Antibody variants against a putative pterin-4-alpha-carbinolamine dehydratase

An aspartate on a helix lay in the middle of the modelled site, within reach of both the heavy chain (HC) and the light chain (LC) of an antibody Fv. It belonged to the target, a putative bacterial pterin-4-alpha-carbinolamine dehydratase. All structures and binding effects described here came from computational prediction, and none was measured at the bench.

Target sequence: MDLLKKKCVPCEGGMPPLNRADAQDYLDEVPSWTLDKDAKRISKEFKFKDFIGAINFVERVADLAEMEGHHPDIHVYYNKVVLELSTHAIGGLSENDFILAAKIDASK

Starting Fv: VH: QITLKESGPTLVKPTQTLTLTCTFSGFSLTTFEVRVSWIRQPPGKALEWLALIGAGDLKQNNPSLKSRLTVTKDTSKNQVVLTMTNMDPVDTATYYCARSLAGYYFDYWGQGTLVTVSS VL: DIQMTQSPSSLSTSVGDRVTITCRASQGIYSALAWYQQKPGKAPKLLIYEASSLQSGVASRFSGSGSGTDFTFTISSLQPEDVATYFCQQIWDYPFTFGQGTKLEIK

Predicted structure:
Amino acid sequence: MDLLKKKCVPCEGGMPPLNRADAQDYLDEVPSWTLDKDAKRISKEFKFKDFIGAINFVERVADLAEMEGHHPDIHVYYNKVVLELSTHAIGGLSENDFILAAKIDASK
Amino acid sequence: QITLKESGPTLVKPTQTLTLTCTFSGFSLTTFEVRVSWIRQPPGKALEWLALIGAGDLKQNNPSLKSRLTVTKDTSKNQVVLTMTNMDPVDTATYYCARSLAGYYFDYWGQGTLVTVSS
Amino acid sequence: DIQMTQSPSSLSTSVGDRVTITCRASQGIYSALAWYQQKPGKAPKLLIYEASSLQSGVASRFSGSGSGTDFTFTISSLQPEDVATYFCQQIWDYPFTFGQGTKLEIK
Repeated sequence: MDLLKKKCVPCEGGMPPLNRADAQDYLDEVPSWTLDKDAKRISKEFKFKDFIGAINFVERVADLAEMEGHHPDIHVYYNKVVLELSTHAIGGLSENDFILAAKIDASK
Repeated sequence: QITLKESGPTLVKPTQTLTLTCTFSGFSLTTFEVRVSWIRQPPGKALEWLALIGAGDLKQNNPSLKSRLTVTKDTSKNQVVLTMTNMDPVDTATYYCARSLAGYYFDYWGQGTLVTVSS
Repeated sequence: DIQMTQSPSSLSTSVGDRVTITCRASQGIYSALAWYQQKPGKAPKLLIYEASSLQSGVASRFSGSGSGTDFTFTISSLQPEDVATYFCQQIWDYPFTFGQGTKLEIK
């Protein structure tokens, strides 16, 4: 996948967020993720056998996010983790959100 | 310098299949943000977006024409091909290819080619 | 599909006049709207993208405004070379759709 070869690049606050068509094209490269109805955020739920498995996954995501300089919102519910990606500087989605989504999927 | 040019037959008969080629230069379909679209305009009427193609497997068709349209590419030749089946006189239009980047405004257009569908 | 309703369908006015064309989307499209100029026998030329951003090389007398569903295109002082048909296009979601056009003529 082309996204796995890319690196996240800081977004300037004046850049427009992706429109729904563009976000949907990126989403097709990470089809297990869900686009919200306003095209401002993507999310995915991950389930684990136990709490420690969920926490270990969160730690792997944290390492990846630090390496990329782009970070998800992380929600932990015992053995489930919900990741939400958006680019706060532009108030919506950027290519970085999909780059990180692809890399998270590849790291499972 | 970015250019696009449409080529193919200018006259087809009803029920025939139309094949149009867009040859472009000054950019390539190797990066995900670049798209080439086909757009048509019946004489005196509004523009209608038909389809797009991008890098990798990226393809989108107008759902109103989905079963009739096929778009393919040859990235080594900088070509995109539109195939449209079962042509009808209402499909008479000028057919354009146009480039867009993410954001989907069409910043470069070919000159267009008029395709007339008649017996 | 997102329908784009453009008005007026035609307009005849004088050199130097202010021209206003409107476009309404059938649902919210934020600022994802473009305006094109098309002269007879030629391909459309992009003038305005993202509702209000002027494309490079386009004269400053052209401008756009609006968000959500209601958009306005303005020529501040009509010039003879501005005789053309003008189209809006939503760029929010597939399929991309165009307004029916406004044919602009000089009296």

Residues were numbered sequentially along each chain, without an antibody numbering scheme. In the starting model, that aspartate, target Asp25, was surrounded by HC Phe32, Arg35, Leu58, Gln60 and Tyr104 and by LC Tyr94. The neighbouring target stretch from Asn19 to Ala21 met CDR-L3. Each mutant was built on the current lead, the best design up to that point, and compared with it.

The LC W92N mutant was predicted to bind far more weakly than the starting Fv. In CDR-L3, Trp92 had rested against target Asn19, Arg20 and Ala39, while its backbone hydrogen-bonded to the backbone of target Arg20 and Ala21. The mutant could not be placed reliably on the target. Asparagine offered the same backbone groups, so the large indole ring had probably helped hold them in position. Trp92 was kept.

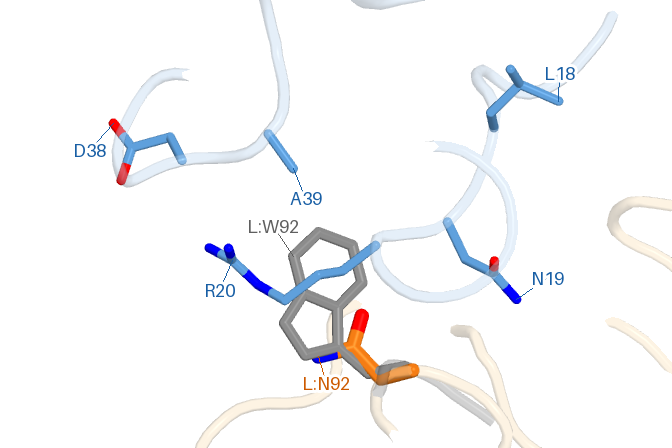
LC W92N near target Asn19, Arg20 and Ala39, with the old side chain in gray, the new one in orange and target residues in blue. These views use one predicted model apiece and draw its polar contacts as dashes; the text counts only contacts that most of the models share.

With HC Q60R, the Fv was predicted to bind better. Gln60 in CDR-H2 had formed a hydrogen bond to target Asp25, whereas arginine formed salt bridges with both Asp25 and Asp28. HC Phe32 also gained contact with target Met1. A long, positive side chain appeared well suited to acids lying about a helical turn apart. This mutant became the current lead.

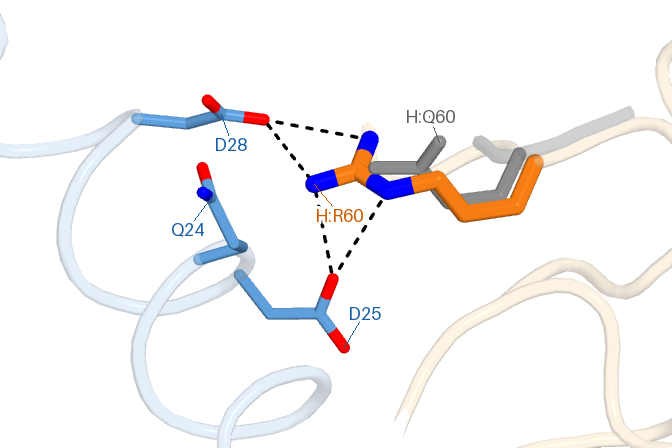
HC Q60R beside target Gln24, Asp25 and Asp28.

LC Y94N gave a mutant that was predicted to bind much worse. The CDR-L3 tyrosine had lain against target Ala21 and Asp25 and hydrogen-bonded to the latter. No dependable binding arrangement emerged with asparagine, which was plausibly too short to cover the alanine and reach the acid. The substitution was dropped.

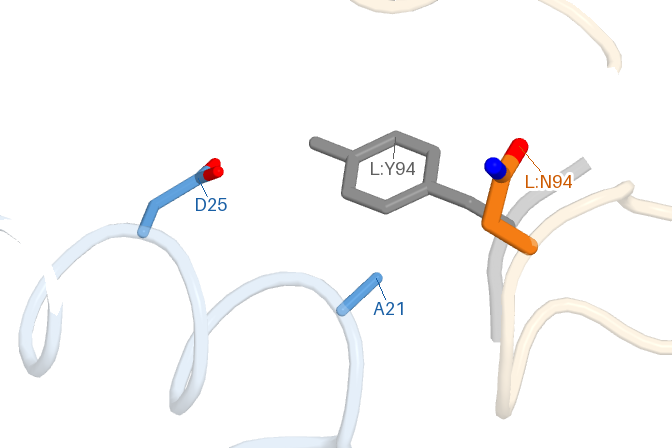
LC Y94N with target Ala21 and Asp25.

The LC I91T mutant was predicted to bind more tightly. Isoleucine and threonine at this CDR-L3 position both hydrogen-bonded to target Asn19 through their backbone, and elsewhere LC Tyr94 lost its packing against target Asp25. These contacts did not explain the gain. Thr91 was carried forward with HC Arg60.

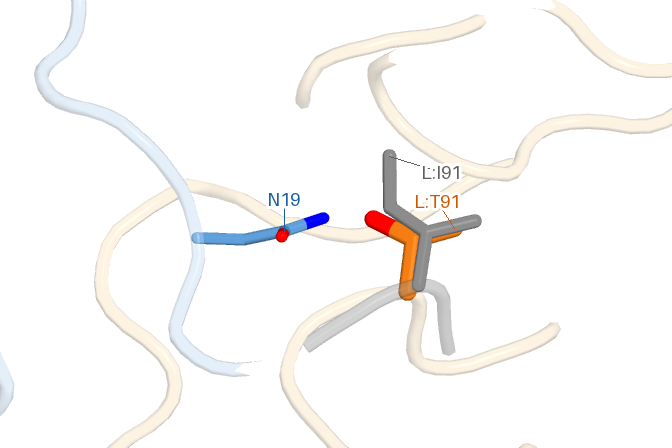
LC I91T next to target Asn19.

After HC R60N, the Fv was predicted to bind far more weakly. The salt bridges to target Asp25 and Asp28 disappeared, and asparagine found no lasting contact in their place. Glutamine, also neutral but one carbon longer, had at least reached Asp25, which suggested that length mattered here along with charge. Arg60 stayed.

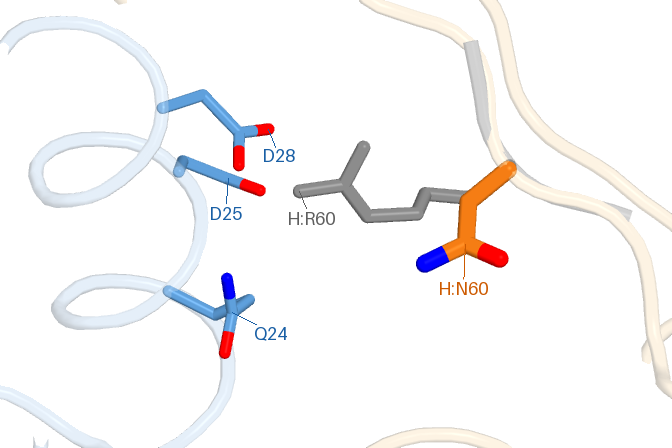
HC R60N with target Gln24, Asp25 and Asp28.

The mutant carrying HC Y104W was predicted to bind worse. In the current lead, this CDR-H3 tyrosine sat against target Ala21 and Asp22 and hydrogen-bonded to Asp25. Tryptophan preserved the packing but hydrogen-bonded to Asp22 instead, while LC Tyr94 regained its packing against target Asp25. The tyrosine's link to Asp25 therefore seemed more useful than a larger ring, and Tyr104 was retained.

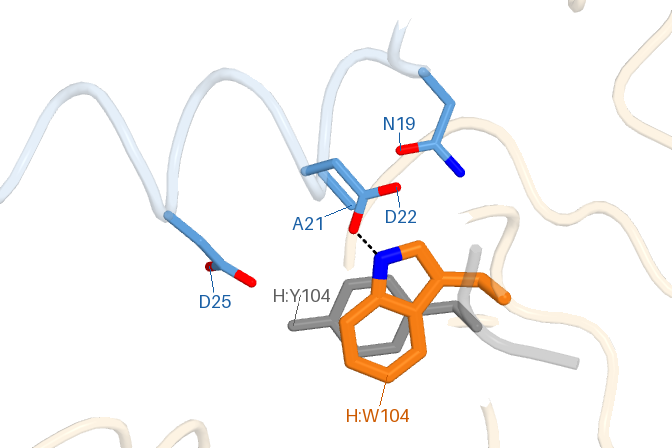
HC Y104W among target Asn19, Ala21, Asp22 and Asp25.

HC A102L produced an Fv that was predicted to bind better. Ala102 in CDR-H3 had only grazed target Asp22, whereas leucine extended far enough to settle against it. The gain probably came from a closer fit, since even a charged residue presents carbon surface that a nonpolar side chain can cover. Leu102 joined HC Arg60 and LC Thr91 in the current lead.

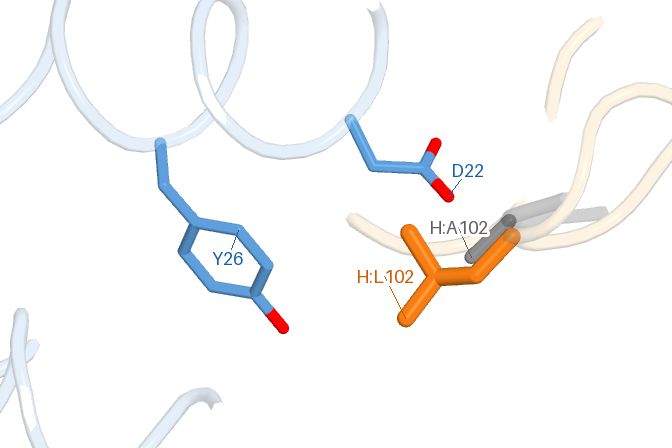
HC A102L near target Asp22 and Tyr26.

With HC G103Y, the Fv was predicted to bind about as well as before. The glycine backbone in CDR-H3 had hydrogen-bonded to target Asn19 and Asp22. Tyrosine kept those bonds, leaned against target Pro16 and Leu18, and added a hydrogen bond to the Pro16 backbone. The new contacts may only have offset a cost of replacing a flexible glycine. Gly103 remained.

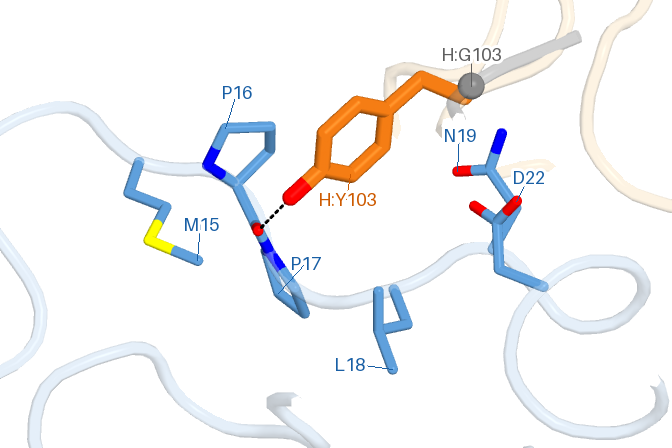
HC G103Y alongside target Pro16, Leu18, Asn19 and Asp22.

The LC Y94K mutant was predicted to bind more weakly. Tyr94 had covered target Ala21 and hydrogen-bonded to Asp25. Lysine still touched Ala21, hydrogen-bonded to its backbone and formed a salt bridge with Asp25. Despite the matching charge, a flexible chain was apparently a poor replacement for the rigid ring, and it was not adopted.

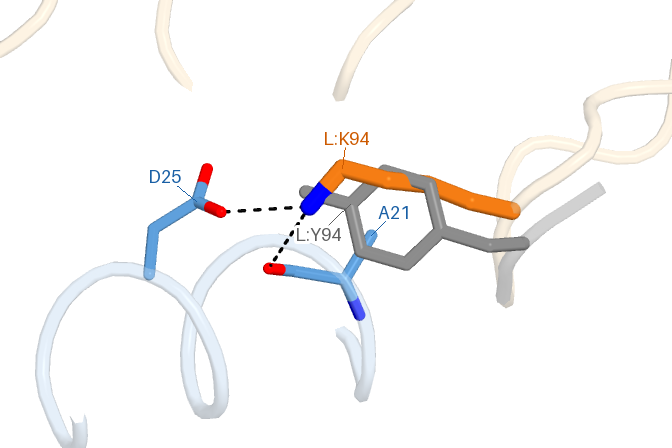
LC Y94K beside target Ala21 and Asp25.

With LC Y94R at the same position, the Fv was predicted to bind worse than the current lead. Arginine maintained contact with target Ala21, added a hydrogen bond to Gln24 and replaced the hydrogen bond to Asp25 with a salt bridge. Together with the asparagine and lysine results, this pointed to a preference for tyrosine's flat ring and polar tip. Tyr94 was kept.

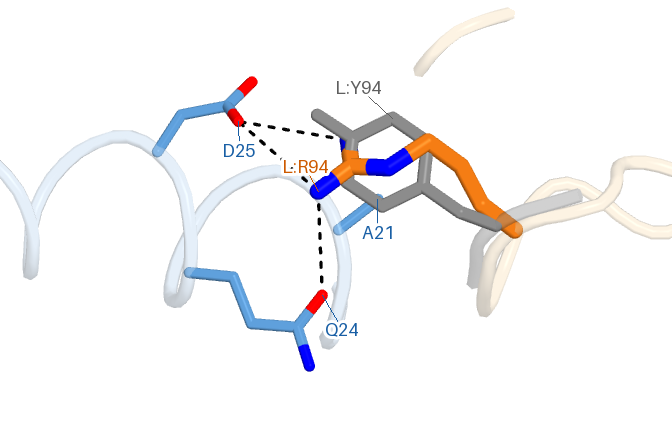
LC Y94R with target Ala21, Gln24 and Asp25.

LC A32R left predicted binding essentially unchanged. Ala32 in CDR-L1 had made no consistent contact with the target. Arginine reached target Asn19 and hydrogen-bonded to the backbone of Pro17, and LC Trp92 gained contact with target Asp38. The cost of ordering a long side chain and drawing it out of water may have cancelled these additions. The substitution was not carried forward.

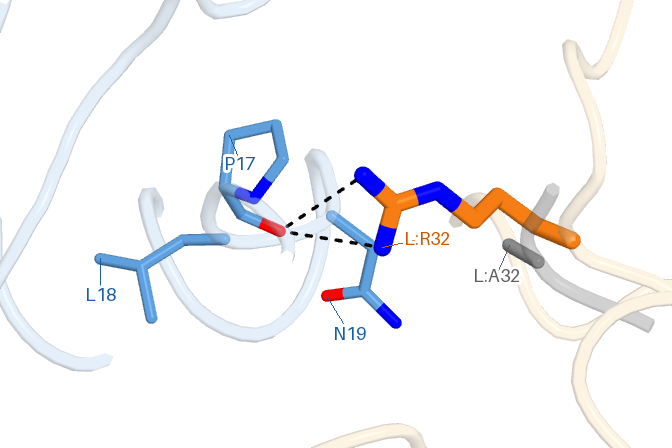
LC A32R near target Pro17, Leu18 and Asn19.

The HC G103N mutant was predicted to bind more weakly. Its backbone still hydrogen-bonded to target Asp22, but the bond to Asn19 was lost, and renewed packing of LC Tyr94 against target Asp25 did not compensate. Glycine and the tolerated tyrosine had both kept the Asn19 bond, making its loss a likely cause. The current lead retained Gly103.

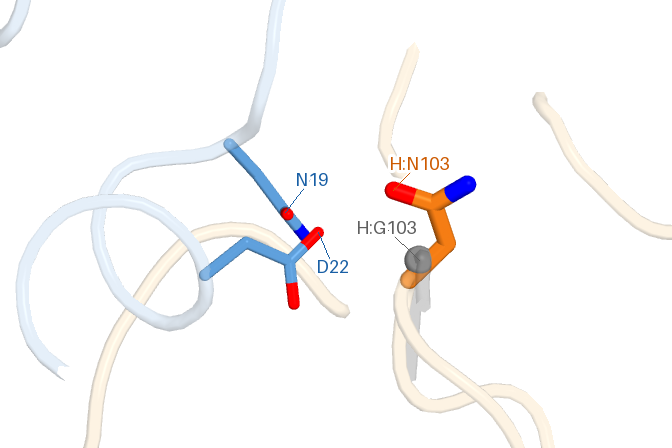
HC G103N beside target Asn19 and Asp22.

An Fv bearing LC Y30K was predicted to bind about as tightly as the current lead. Tyr30 in CDR-L1, hydrogen-bonded to target Asp38 at the start, by now rested against target Lys40. Lysine exchanged that contact for a hydrogen bond to the Asp38 backbone, and LC Trp92 also came against Asp38. The trade along this target loop appeared even, and Tyr30 stayed.

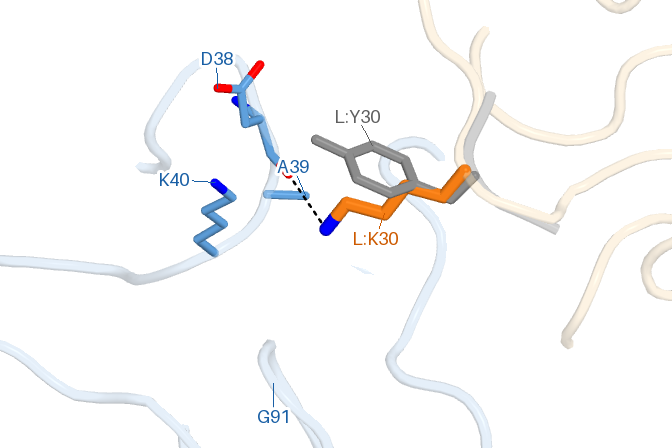
LC Y30K with target Asp38, Ala39 and Lys40.

LC T91H made no appreciable difference to predicted binding. Histidine formed the same backbone hydrogen bond to target Asn19 as threonine and isoleucine had. That bond thus survived quite different side chains. Both polar residues fared better than isoleucine, though the contacts offered no reason why. Thr91 was retained.

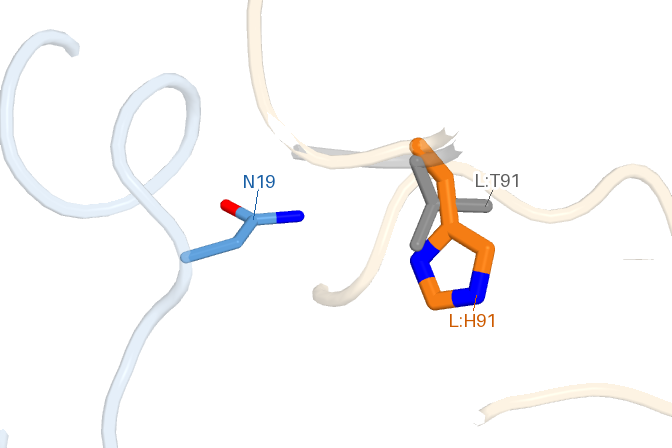
LC T91H next to target Asn19.

The HC R35N mutant was predicted to bind far worse. In the current lead, Arg35 of CDR-H1 formed a salt bridge with target Asp25, whereas the shorter, neutral asparagine had no stable partner on the target. As at HC position 60, the loss of both reach and positive charge beside the acidic helix was the probable explanation. Arg35 was kept.

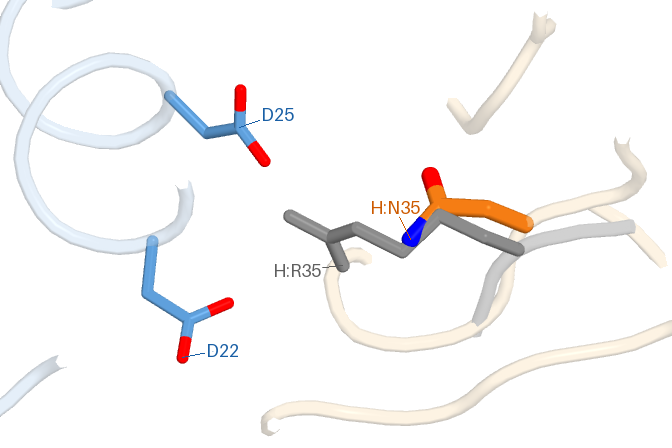
HC R35N near target Asp22 and Asp25.

With HC L58R, the Fv was predicted to bind much as the current lead did. Leu58 in CDR-H2 had lain against target Asp25. Arginine kept that contact, hydrogen-bonded to the Asp25 backbone and formed salt bridges with target Asp25 and Glu29. HC Arg35 also paired with target Asp22, and LC Tyr94 touched target Gln24. With HC Arg35 and Arg60 already engaging Asp25, further positive charge may have had little to add. Leu58 remained.

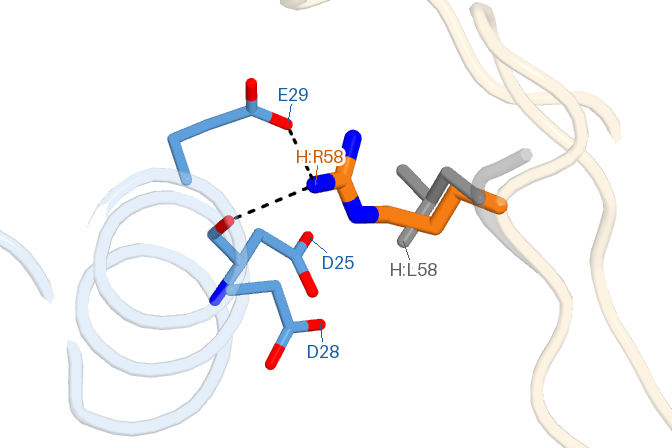
HC L58R beside target Asp25, Asp28 and Glu29.

The best design of the series combined HC Q60R, HC A102L and LC I91T. It was predicted to bind far more tightly than the starting Fv, and its interface was modelled with confidence.

Final Fv: VH: QITLKESGPTLVKPTQTLTLTCTFSGFSLTTFEVRVSWIRQPPGKALEWLALIGAGDLKRNNPSLKSRLTVTKDTSKNQVVLTMTNMDPVDTATYYCARSLLGYYFDYWGQGTLVTVSS VL: DIQMTQSPSSLSTSVGDRVTITCRASQGIYSALAWYQQKPGKAPKLLIYEASSLQSGVASRFSGSGSGTDFTFTISSLQPEDVATYFCQQTWDYPFTFGQGTKLEIK

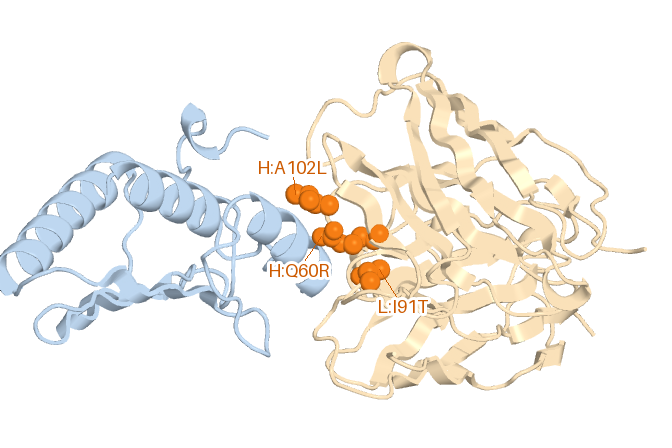
The whole final complex, with the target in pale blue, the binder in pale orange and the side chains that differ from the start as orange spheres.

Overall, the predictions favored a binder that met the target's acidic helix with long, positive side chains at particular positions: HC Arg35 for target Asp25, and HC Arg60 for Asp25 and Asp28. They favored tyrosines at HC 104 and LC 94, each covering target Ala21 while hydrogen-bonding to Asp25, and a leucine at HC 102 to fit against target Asp22. Toward the start of the helix, they preferred a bulky tryptophan at LC 92, its backbone paired with that of target Arg20 and Ala21. Nearby, glycine or tyrosine at HC 103 preserved the backbone bonds to target Asn19 and Asp22, and threonine or histidine served about equally at LC 91.

The changes to avoid, by these predictions, were shortening HC Arg35, HC Arg60, LC Trp92 or LC Tyr94 to asparagine, trading the LC Tyr94 ring for a positive charge, enlarging HC Tyr104 to tryptophan and placing asparagine at HC 103. Additional or alternative contacts from LC 30, LC 32, HC 58 and HC 103 brought no clear predicted gain, so a new hydrogen bond or salt bridge was not in itself a sign of a better design.